Engineer: What is the target, and where does the binder sit on it?

Analyst: It is aminodeoxychorismate lyase from Clostridiales bacterium GWB2_37_7, possibly just one domain. The site takes in a strand, the helix near the C-terminus and a neighbouring stretch of loops and short helices.

Engineer: The target sequence is: MTLDQVVILASIIEREAKWDKDRKTISAVFHNRLKKNMKLESCATVQYLLKDQKPDLTYEDLKVDSPYNTYMYAGLPIGPISSPGAKSIEAALYPDDVDYLFFFVSKDGSHIFSRTYEEHLNAQNKLK

The starting binder, a nanobody, is: EVQLQESGGGLVQAGGSLRLSCAASGRTSRAFGEGWFRQAPGKEREFVAEIKLIGGNTYYADSVKGRFTISRDNAKNTVYLQMNSLKPEDTAVYYCAAELISSRRYYYWGQGTQVTVSS

Backbone model:
């Protein structure tokens, strides 16, 4: 990855991660998606375009045609969406060595990771 | 708030077909996807099928691929699950659910509809 790509990825990790312990694993998900040419599908990239931190995006918001919109285009957005901290930059450079492709935030604020979409959906069934 | 109401469940012979419907109402513009889950007695609820509201991409559990088809009528805010070649193993309560964009979670759930497949 180029330096610019590292900064862009770190800016997404900065906005996605709630806990420091999850940064490298979240990074691994994004790295794995990039390798597979999968869309990153990060809400933070759409929220950046809308200038507001909306609590709930609508599906119309996800249709905004922009090179920042990771729901429309595979790959990294065209530029950073935040000023990433050192821990997010470190995580972008040194992701965990895992094969996860999905995550969501559990009730206690930690992230739950999955290798397949089916695992991802089934893990959500155990949450209230 | 999103409200979901399933219909179309019932008793059917093995090899038969049923079509489930899920009518959505309320603030449905906040949903990213809609899907079907099922729960057999004594088992955990499991994923069956999903359709995304943007692009119409579909995903299926391996156990139902080739037999079940999910589709959506956007004008009616209704999702359908066409279940063909039914097996006794498909017997379960089927739940419709809606996925919130911001949480990446299925957050809203219907009350469920019973499907019973007799051998």
């Amino acid at each position: 990855m180029t330096l610019d790509q590292v900064v862009i990825l770190a800016s997404i990790i900065e906005r996605e991660a709630k806990w420091d312990k999850d940064r490298k694993t979240i990074s691994a998900v994004f790295h794995n998606r990039l390798k597979k040419n999968m869309k990153l599908e990060s809400c933070a990239t759409v929220q950046y375009l809308l200038k507001d931190q909306k609590p709930d995006l609508t599906y119309e918001d996800l249709k905004v045609d922009s090179p920042y919109n990771t729901y429309m285009y595979a790959g990294l957005p065209i530029g950073p969406i935040s000023s990433p901290g050192a821990k997010s930059i470190e995580a972008a450079l040194y992701p965990d060595d895992v094969d996860y492709l999905f995550f969501f935030v559990s009730k206690d604020g930690s992230h739950i990771f999955s290798r397949t979409y089916e695992e991802h959906l089934n893990a959500q069934n155990k949450l209230k | 708030e999103v409200q979901l109401q399933e219909s179309g469940g019932g008793l059917v012979q093995a090899g038969g077909s049923l079509r489930l419907s899920c009518a959505a109402s309320g603030r449905t513009s906040r949903a990213f996807g809609e899907g079907w889950f099922r729960q057999a007695p004594g088992k955990e609820r499991e994923f069956v099928a999903e359709i995304k509201l943007i692009g119409g991409n579909t995903y299926y559990a391996d156990s139902v691929k080739g037999r079940f088809t999910i589709s959506r009528d956007n004008a009616k805010n209704t999702v359908y699950l066409q279940m063909n070649s039914l097996k006794p193993e498909d017997t379960a309560v089927y739940y419709c659910a809606a996925e919130l964009i911001s949480s990446r979670r299925y957050y809203y759930w219907g009350q469920g509809t019973q499907v019973t497949v007799s051998s």

Analyst: Numbering runs sequentially along each chain, with no antibody scheme. Every structure and binding effect here is computed, not measured.

Engineer: Take F32->V + R104->M. Binder F32, in CDR1, rests on target L62 and Y71. R104, in CDR3, forms a salt bridge with target E16, packs on F103 and F104, and hydrogen-bonds to the E41 backbone and, through its own backbone, to Q124. Does the pair improve complementarity?

Analyst: No, predicted binding worsens greatly, and no reliable pose emerges. Methionine lacks arginine's charge and valine has less reach than phenylalanine, so either could be responsible.

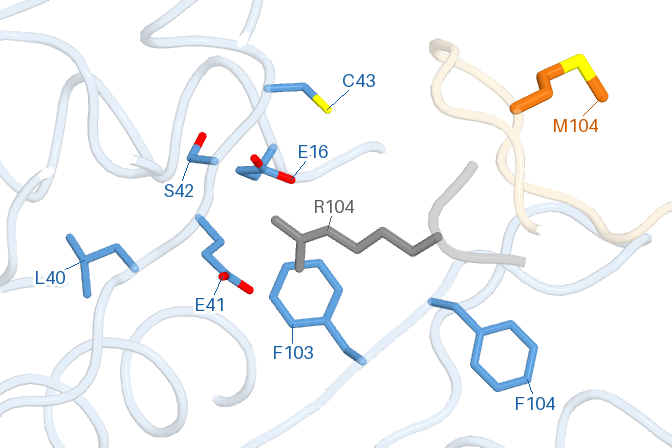
R104->M, overlaid on the earlier pose near target E16, E41 and F104, with the old side chain gray, the new one orange and target residues blue. These views use one predicted model apiece and draw its polar contacts as dashes; the description keeps to bonds found in a majority of the models.

Engineer: Does R30->I + R104->G do anything to binding? Binder R30, in CDR1, pairs with target D56, and R104 with target E16.

Analyst: Yes, it is predicted to weaken it, and the placement becomes uncertain. Both edits remove a positive charge facing an acidic residue, a plausible cause.

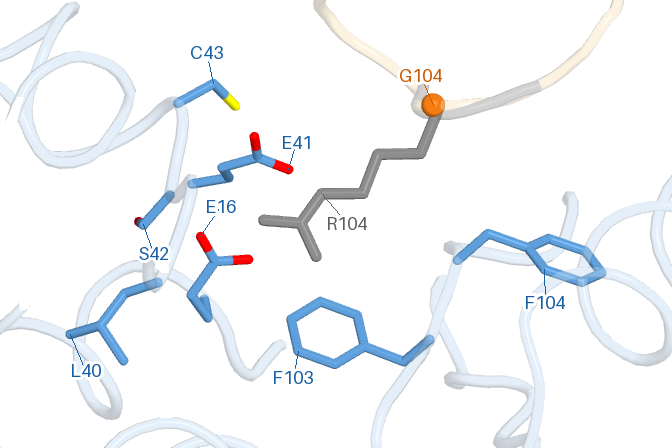
R104->G beside target E16, E41, F103 and F104.

Engineer: State whether R105->N is favourable or unfavourable. This CDR3 arginine lies against target F104 and Q124 and hydrogen-bonds to the K128 backbone.

Analyst: Unfavourable, by prediction, with no dependable pose. A short polar amide may be a poor partner for the ring of target F104.

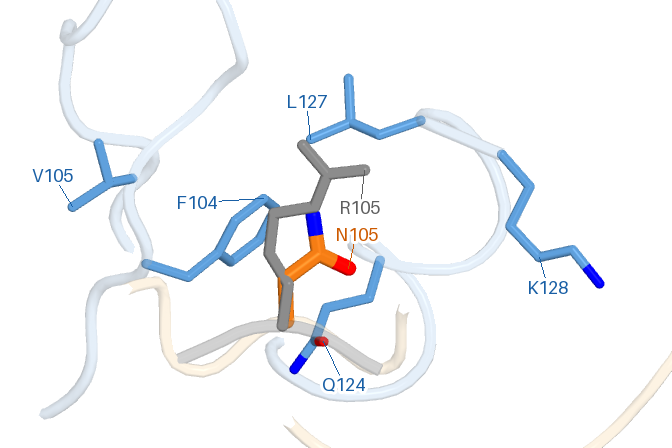
R105->N near target F104, Q124 and K128.

Engineer: True or false: S102->F + R105->H weakens binding. Binder S102, in CDR3, only grazes target C43 and P55, while R105 lies on target F104.

Analyst: True, the predicted binding is weaker. The pose is unresolved, so I can only suggest that one of the new rings is hard to accommodate.

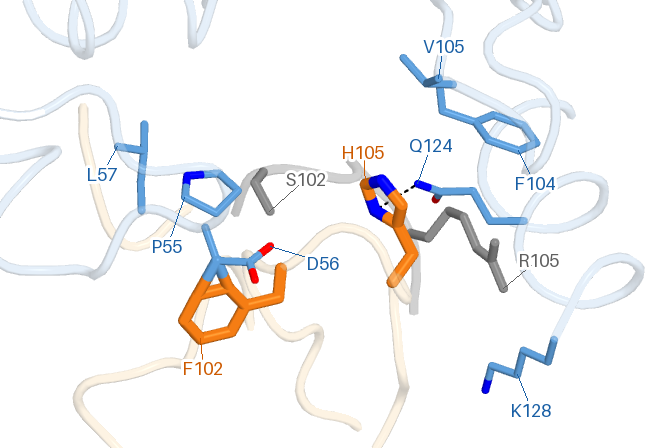
S102->F + R105->H among target P55, L57, F104 and Q124.

Engineer: Tell me what I101->L + R104->N does to affinity. Binder I101, in CDR3, nestles among target L57, T58, Y59 and L62, and R104 reaches target E16.

Analyst: It lowers predicted affinity sharply, leaving no trustworthy pose. Asparagine is short and uncharged, which may explain it, though leucine's different branching could also disturb the packing.

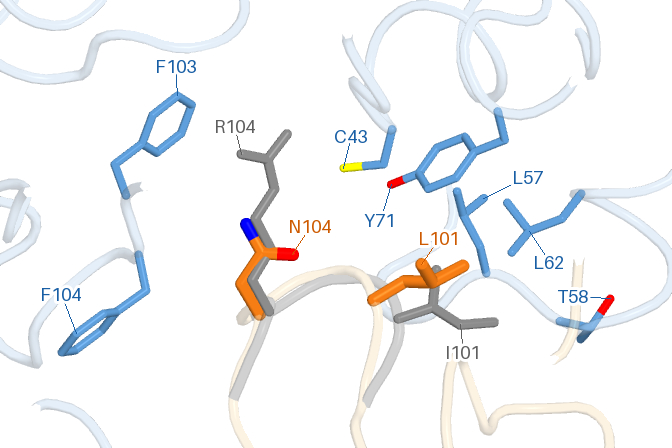
I101->L + R104->N with target L57, L62, F103 and F104.

Engineer: Does R105->I + Y106->L give a better fit? Binder R105 contacts target F104 and Q124. Y106, also in CDR3, packs on target L121, and its backbone bonds to Q124.

Analyst: No, modelled binding worsens and the pose is uncertain. Branched aliphatic side chains may have the wrong shape here, but I can't separate the edits.

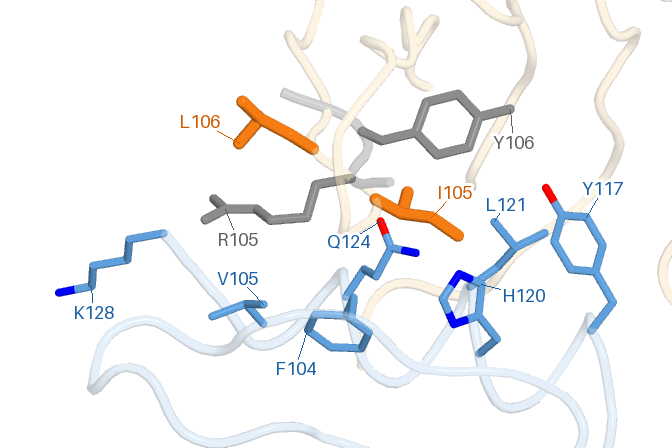
R105->I + Y106->L, overlaid on the earlier pose near target F104, L121 and Q124.

Engineer: Does S29->L + Y59->N matter at all? Binder S29, in CDR1, touches target T58 and Y59, with a backbone-to-backbone hydrogen bond to the latter. The binder's own Y59, in CDR2, lies on target Y117.

Analyst: Not really, the prediction is neutral, so the starting design remains the running best. L29 has no lasting target contact, N59 still meets target Y117, and the binder's R104 backbone gains a bond to target H120. Losses and gains may cancel.

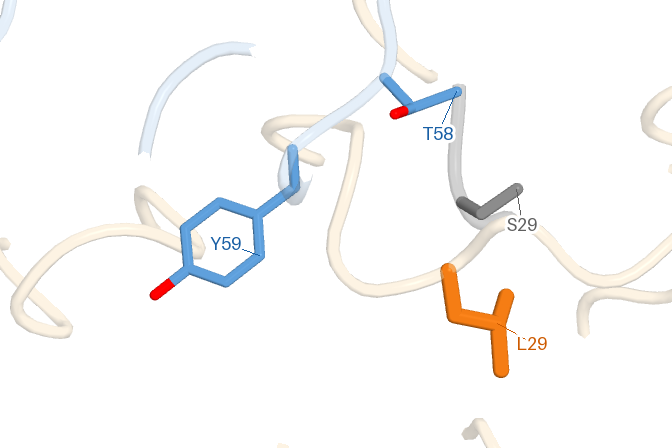
S29->L beside target T58 and Y59.

Engineer: Is S29->R + Y106->W favourable or unfavourable? Binder S29 sits against target T58 and Y59, and Y106 against target L121.

Analyst: Unfavourable in the model, which finds no convincing pose. Both replacements are larger, so crowding is possible, although position 29 seemed to tolerate leucine.

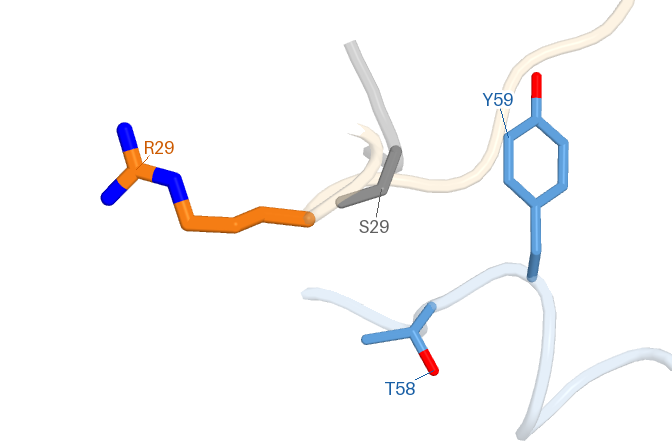
S29->R next to target T58 and Y59.

Engineer: True or false: L100->F + S102->I makes a weaker binder. In CDR3, L100 has no consistent target contact and S102 just brushes target C43 and P55.

Analyst: True, it is predicted to be much weaker, with no settled pose. The old contacts don't explain that. Added bulk might distort CDR3.

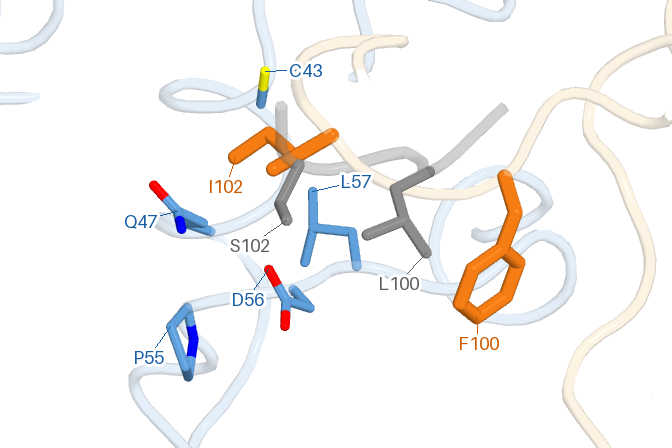
L100->F + S102->I near target C43, P55 and L57.

Engineer: What does I54->V + R104->Y do to affinity? Binder I54, in CDR2, packs on target Y59, L62 and K63, and R104 bridges to target E16.

Analyst: It lowers computed affinity a great deal, and the pose is unreliable. Tyrosine might suit the target's nearby phenylalanines but cannot replace the charge. Valine may also give up some packing.

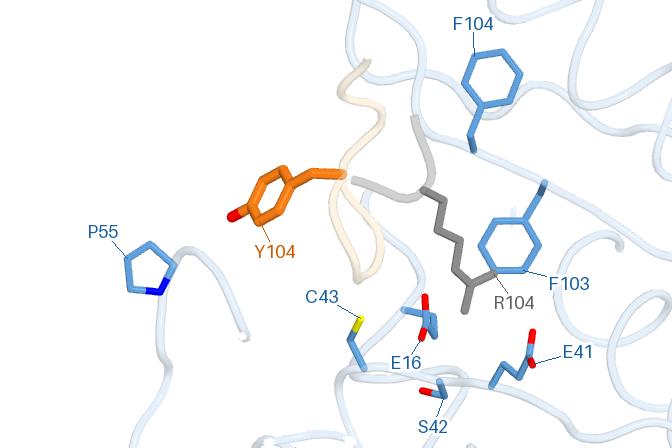
R104->Y, overlaid on the earlier pose near target E16, F103 and F104.

Engineer: Does F32->Y + S103->T improve complementarity? Binder F32 rests on target L62 and Y71, and S103, in CDR3, skims target F104.

Analyst: Yes, predicted binding improves, and this becomes the running best. Y32 keeps its packing and adds a hydrogen bond to target E41, presumably through the new hydroxyl. T103 packs on target V105 and bonds to it backbone to backbone. Binder R105 trades its contact with target Q124 for one with K107. Either edit could supply the gain.

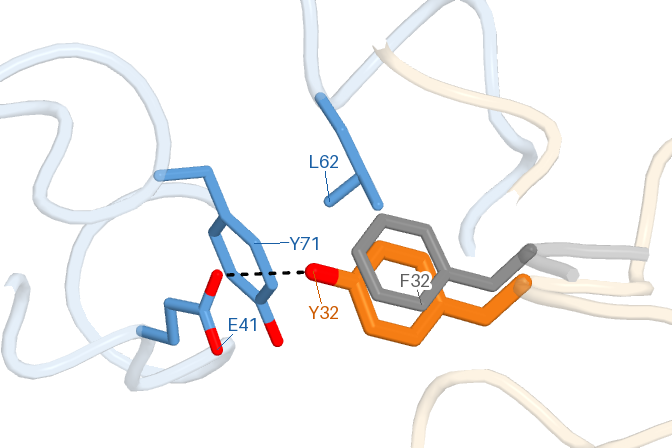
F32->Y with target E41, L62 and Y71.

Engineer: From there, does Y32->A + R105->K have any effect? Binder Y32 contacts target E41, L62 and Y71, and R105 lies on target F104 and K107.

Analyst: Yes, it greatly weakens predicted binding, and no clear pose remains. Alanine gives up both ring and hydroxyl, a likely cost, though lysine may contribute.

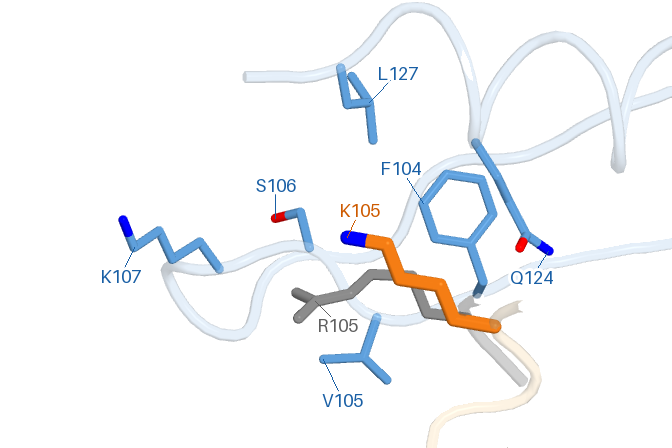
R105->K near target F104, K107 and Q124.

Engineer: State whether Y59->F + R104->P is favourable. Binder Y59 packs on target Y117. In the running best, R104 contacts target F104, the E41 backbone and, through its own backbone, Q124.

Analyst: It is strongly unfavourable by prediction, with no credible pose. Proline removes arginine's side chain and backbone NH and constrains the loop. I suspect it more than the lost hydroxyl, but neither edit is isolated.

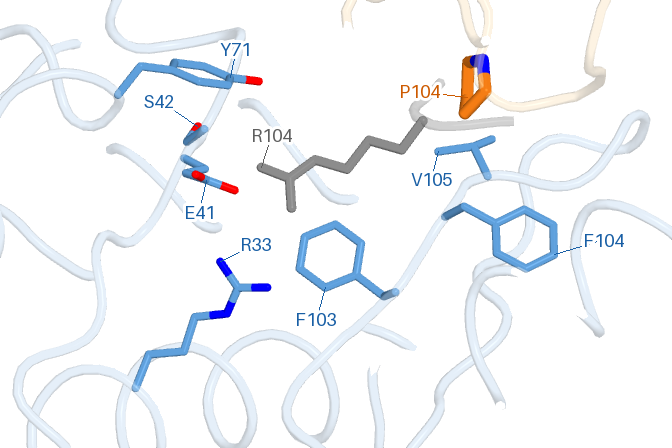
R104->P near target E41, F103 and F104.

Engineer: True or false: Y106->F weakens binding. Binder Y106 now packs on target Q124 and bonds to it through its backbone.

Analyst: True, modelled binding is far weaker. F106 keeps that bond and packs on target L121, while framework F47 gains contact with target E118. However, binder T103 loses its backbone bond to target V105, and R105 leaves target K107. The hydroxyl may help position CDR3, though it has no evident bond to the target.

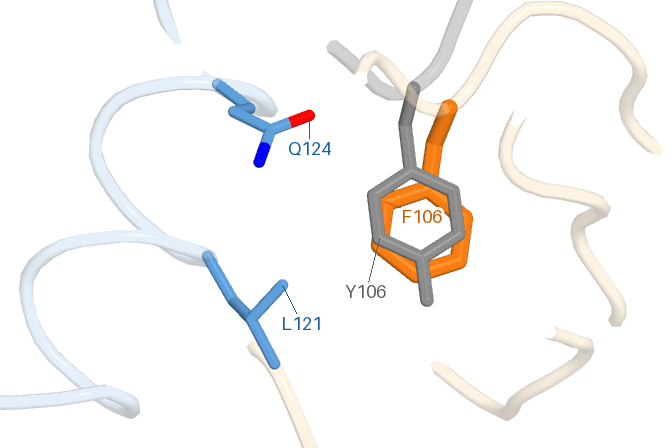
Y106->F beside target L121 and Q124.

Engineer: Tell me what Y59->D does to affinity. That binder tyrosine lies on target Y117.

Analyst: It lowers predicted affinity steeply, and the placement is uncertain. Similarly sized asparagine was tolerated alongside S29->L, so charge is the likelier problem, perhaps because target E118 is nearby.

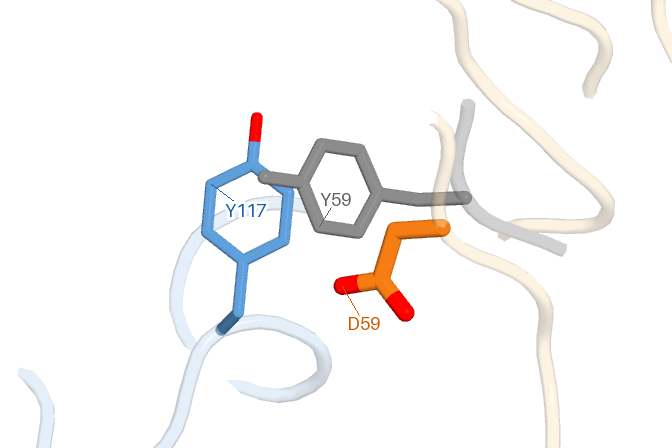
Y59->D next to target Y117.

Engineer: Does L53->V + T103->S improve the fit? Binder L53, in CDR2, touches target Y59. T103 packs on target V105 and shares a backbone bond with it.

Analyst: No, predicted binding is essentially unchanged, and the running best stays. V53 still touches target Y59, and S103 keeps the backbone bond without the packing. That suggests threonine's methyl group is dispensable.

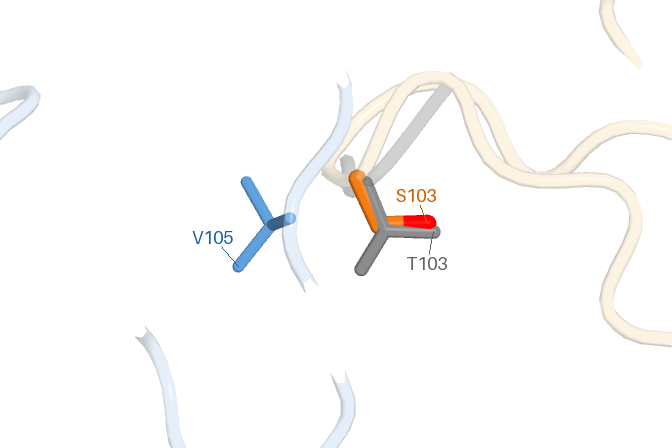
T103->S beside target V105.

Engineer: Does R105->A do anything? The binder's arginine lies on target F104 and K107.

Analyst: Yes, it strengthens predicted binding and gives a new running best. A105 still packs on target F104. Binder Y107 gains hydrogen bonds to the backbone of target V105 and S106, and framework F37 meets target Q124. A very small side chain probably lets its neighbours approach, which the bulkier asparagine, histidine, isoleucine and lysine may not allow.

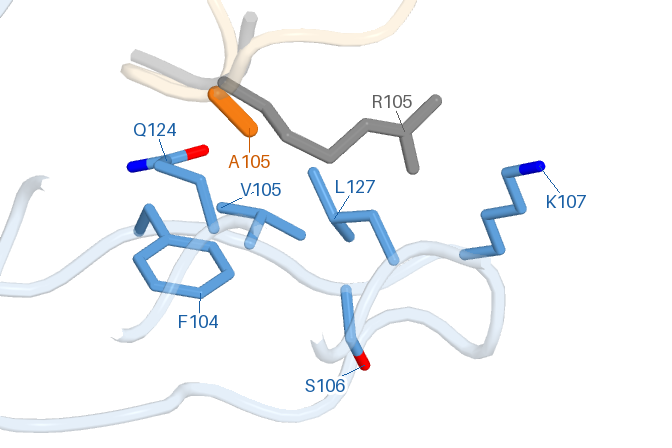
R105->A with target F104, V105, S106 and K107.

Engineer: Is S29->G + I54->L favourable or unfavourable? Binder S29 touches target T58 and bonds to the backbone of target Y59. I54 packs on target Y59, L62 and K63.

Analyst: Favourable in the prediction, so both edits are carried forward. G29 keeps the backbone bond but loses target T58, while L54 keeps target L62 and K63 but loses Y59. The contacts don't explain the gain. Glycine's flexibility or leucine's shape might ease the fit.

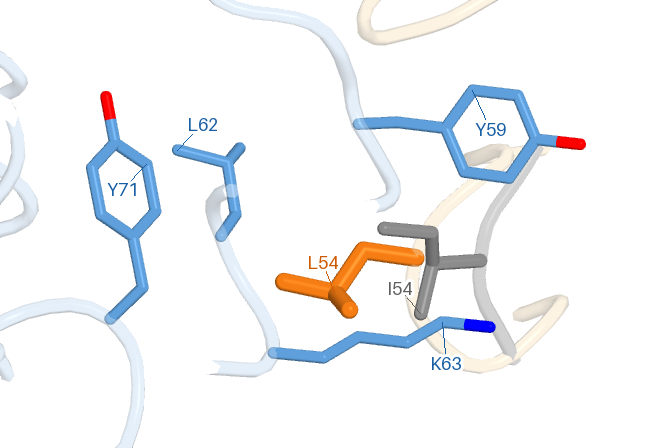
I54->L among target Y59, L62 and K63.

Engineer: Which design is best overall?

Analyst: That one, carrying S29->G + F32->Y + I54->L + S103->T + R105->A. It is predicted to bind far better than the start, with a confidently modelled interface.

Its sequence is: EVQLQESGGGLVQAGGSLRLSCAASGRTGRAYGEGWFRQAPGKEREFVAEIKLLGGNTYYADSVKGRFTISRDNAKNTVYLQMNSLKPEDTAVYYCAAELISTRAYYYWGQGTQVTVSS

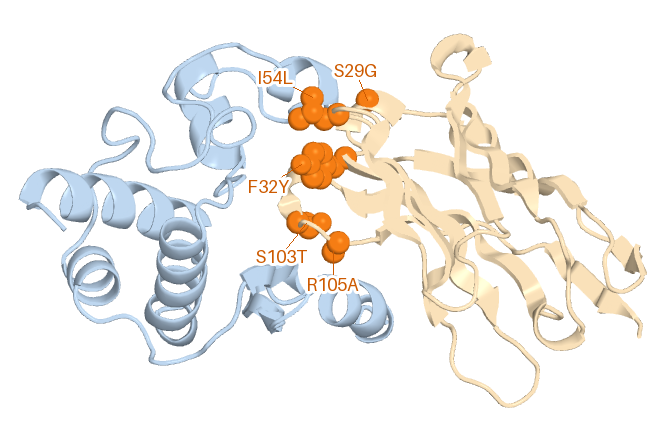
The whole final complex, with the target pale blue, the binder pale orange and the side chains that differ from the start as orange spheres.

Engineer: So what does this target want from a binder?

Analyst: In CDR3, the predictions favor arginine at 104, facing target E16, E41, F103 and F104. Every design replacing it fared worse, though each carried another edit. They favor alanine at 105 and tyrosine at 106, the clearest findings from single edits. Binder I101 packs on the target's L57 to L62 stretch, while T103 and Y107 bond to the backbone around target V105. Serine also appears acceptable at 103.

In CDR1, they favor tyrosine at 32, covering target L62 and Y71 and bonding to E41, with R27 and R30 facing target D56. Glycine at 29 suffices for the backbone bond to target Y59. In CDR2, they favor aliphatic residues at 53 and 54, while binder E50, K52 and Y59 meet target Y117. Framework F37, R45 and F47 contact the same target helix.

They argue against aspartate at binder position 59, phenylalanine at 106 and asparagine at 105. Less certainly, because those edits came in pairs, they also discourage shrinking 32 or adding bulk at 100 and 102.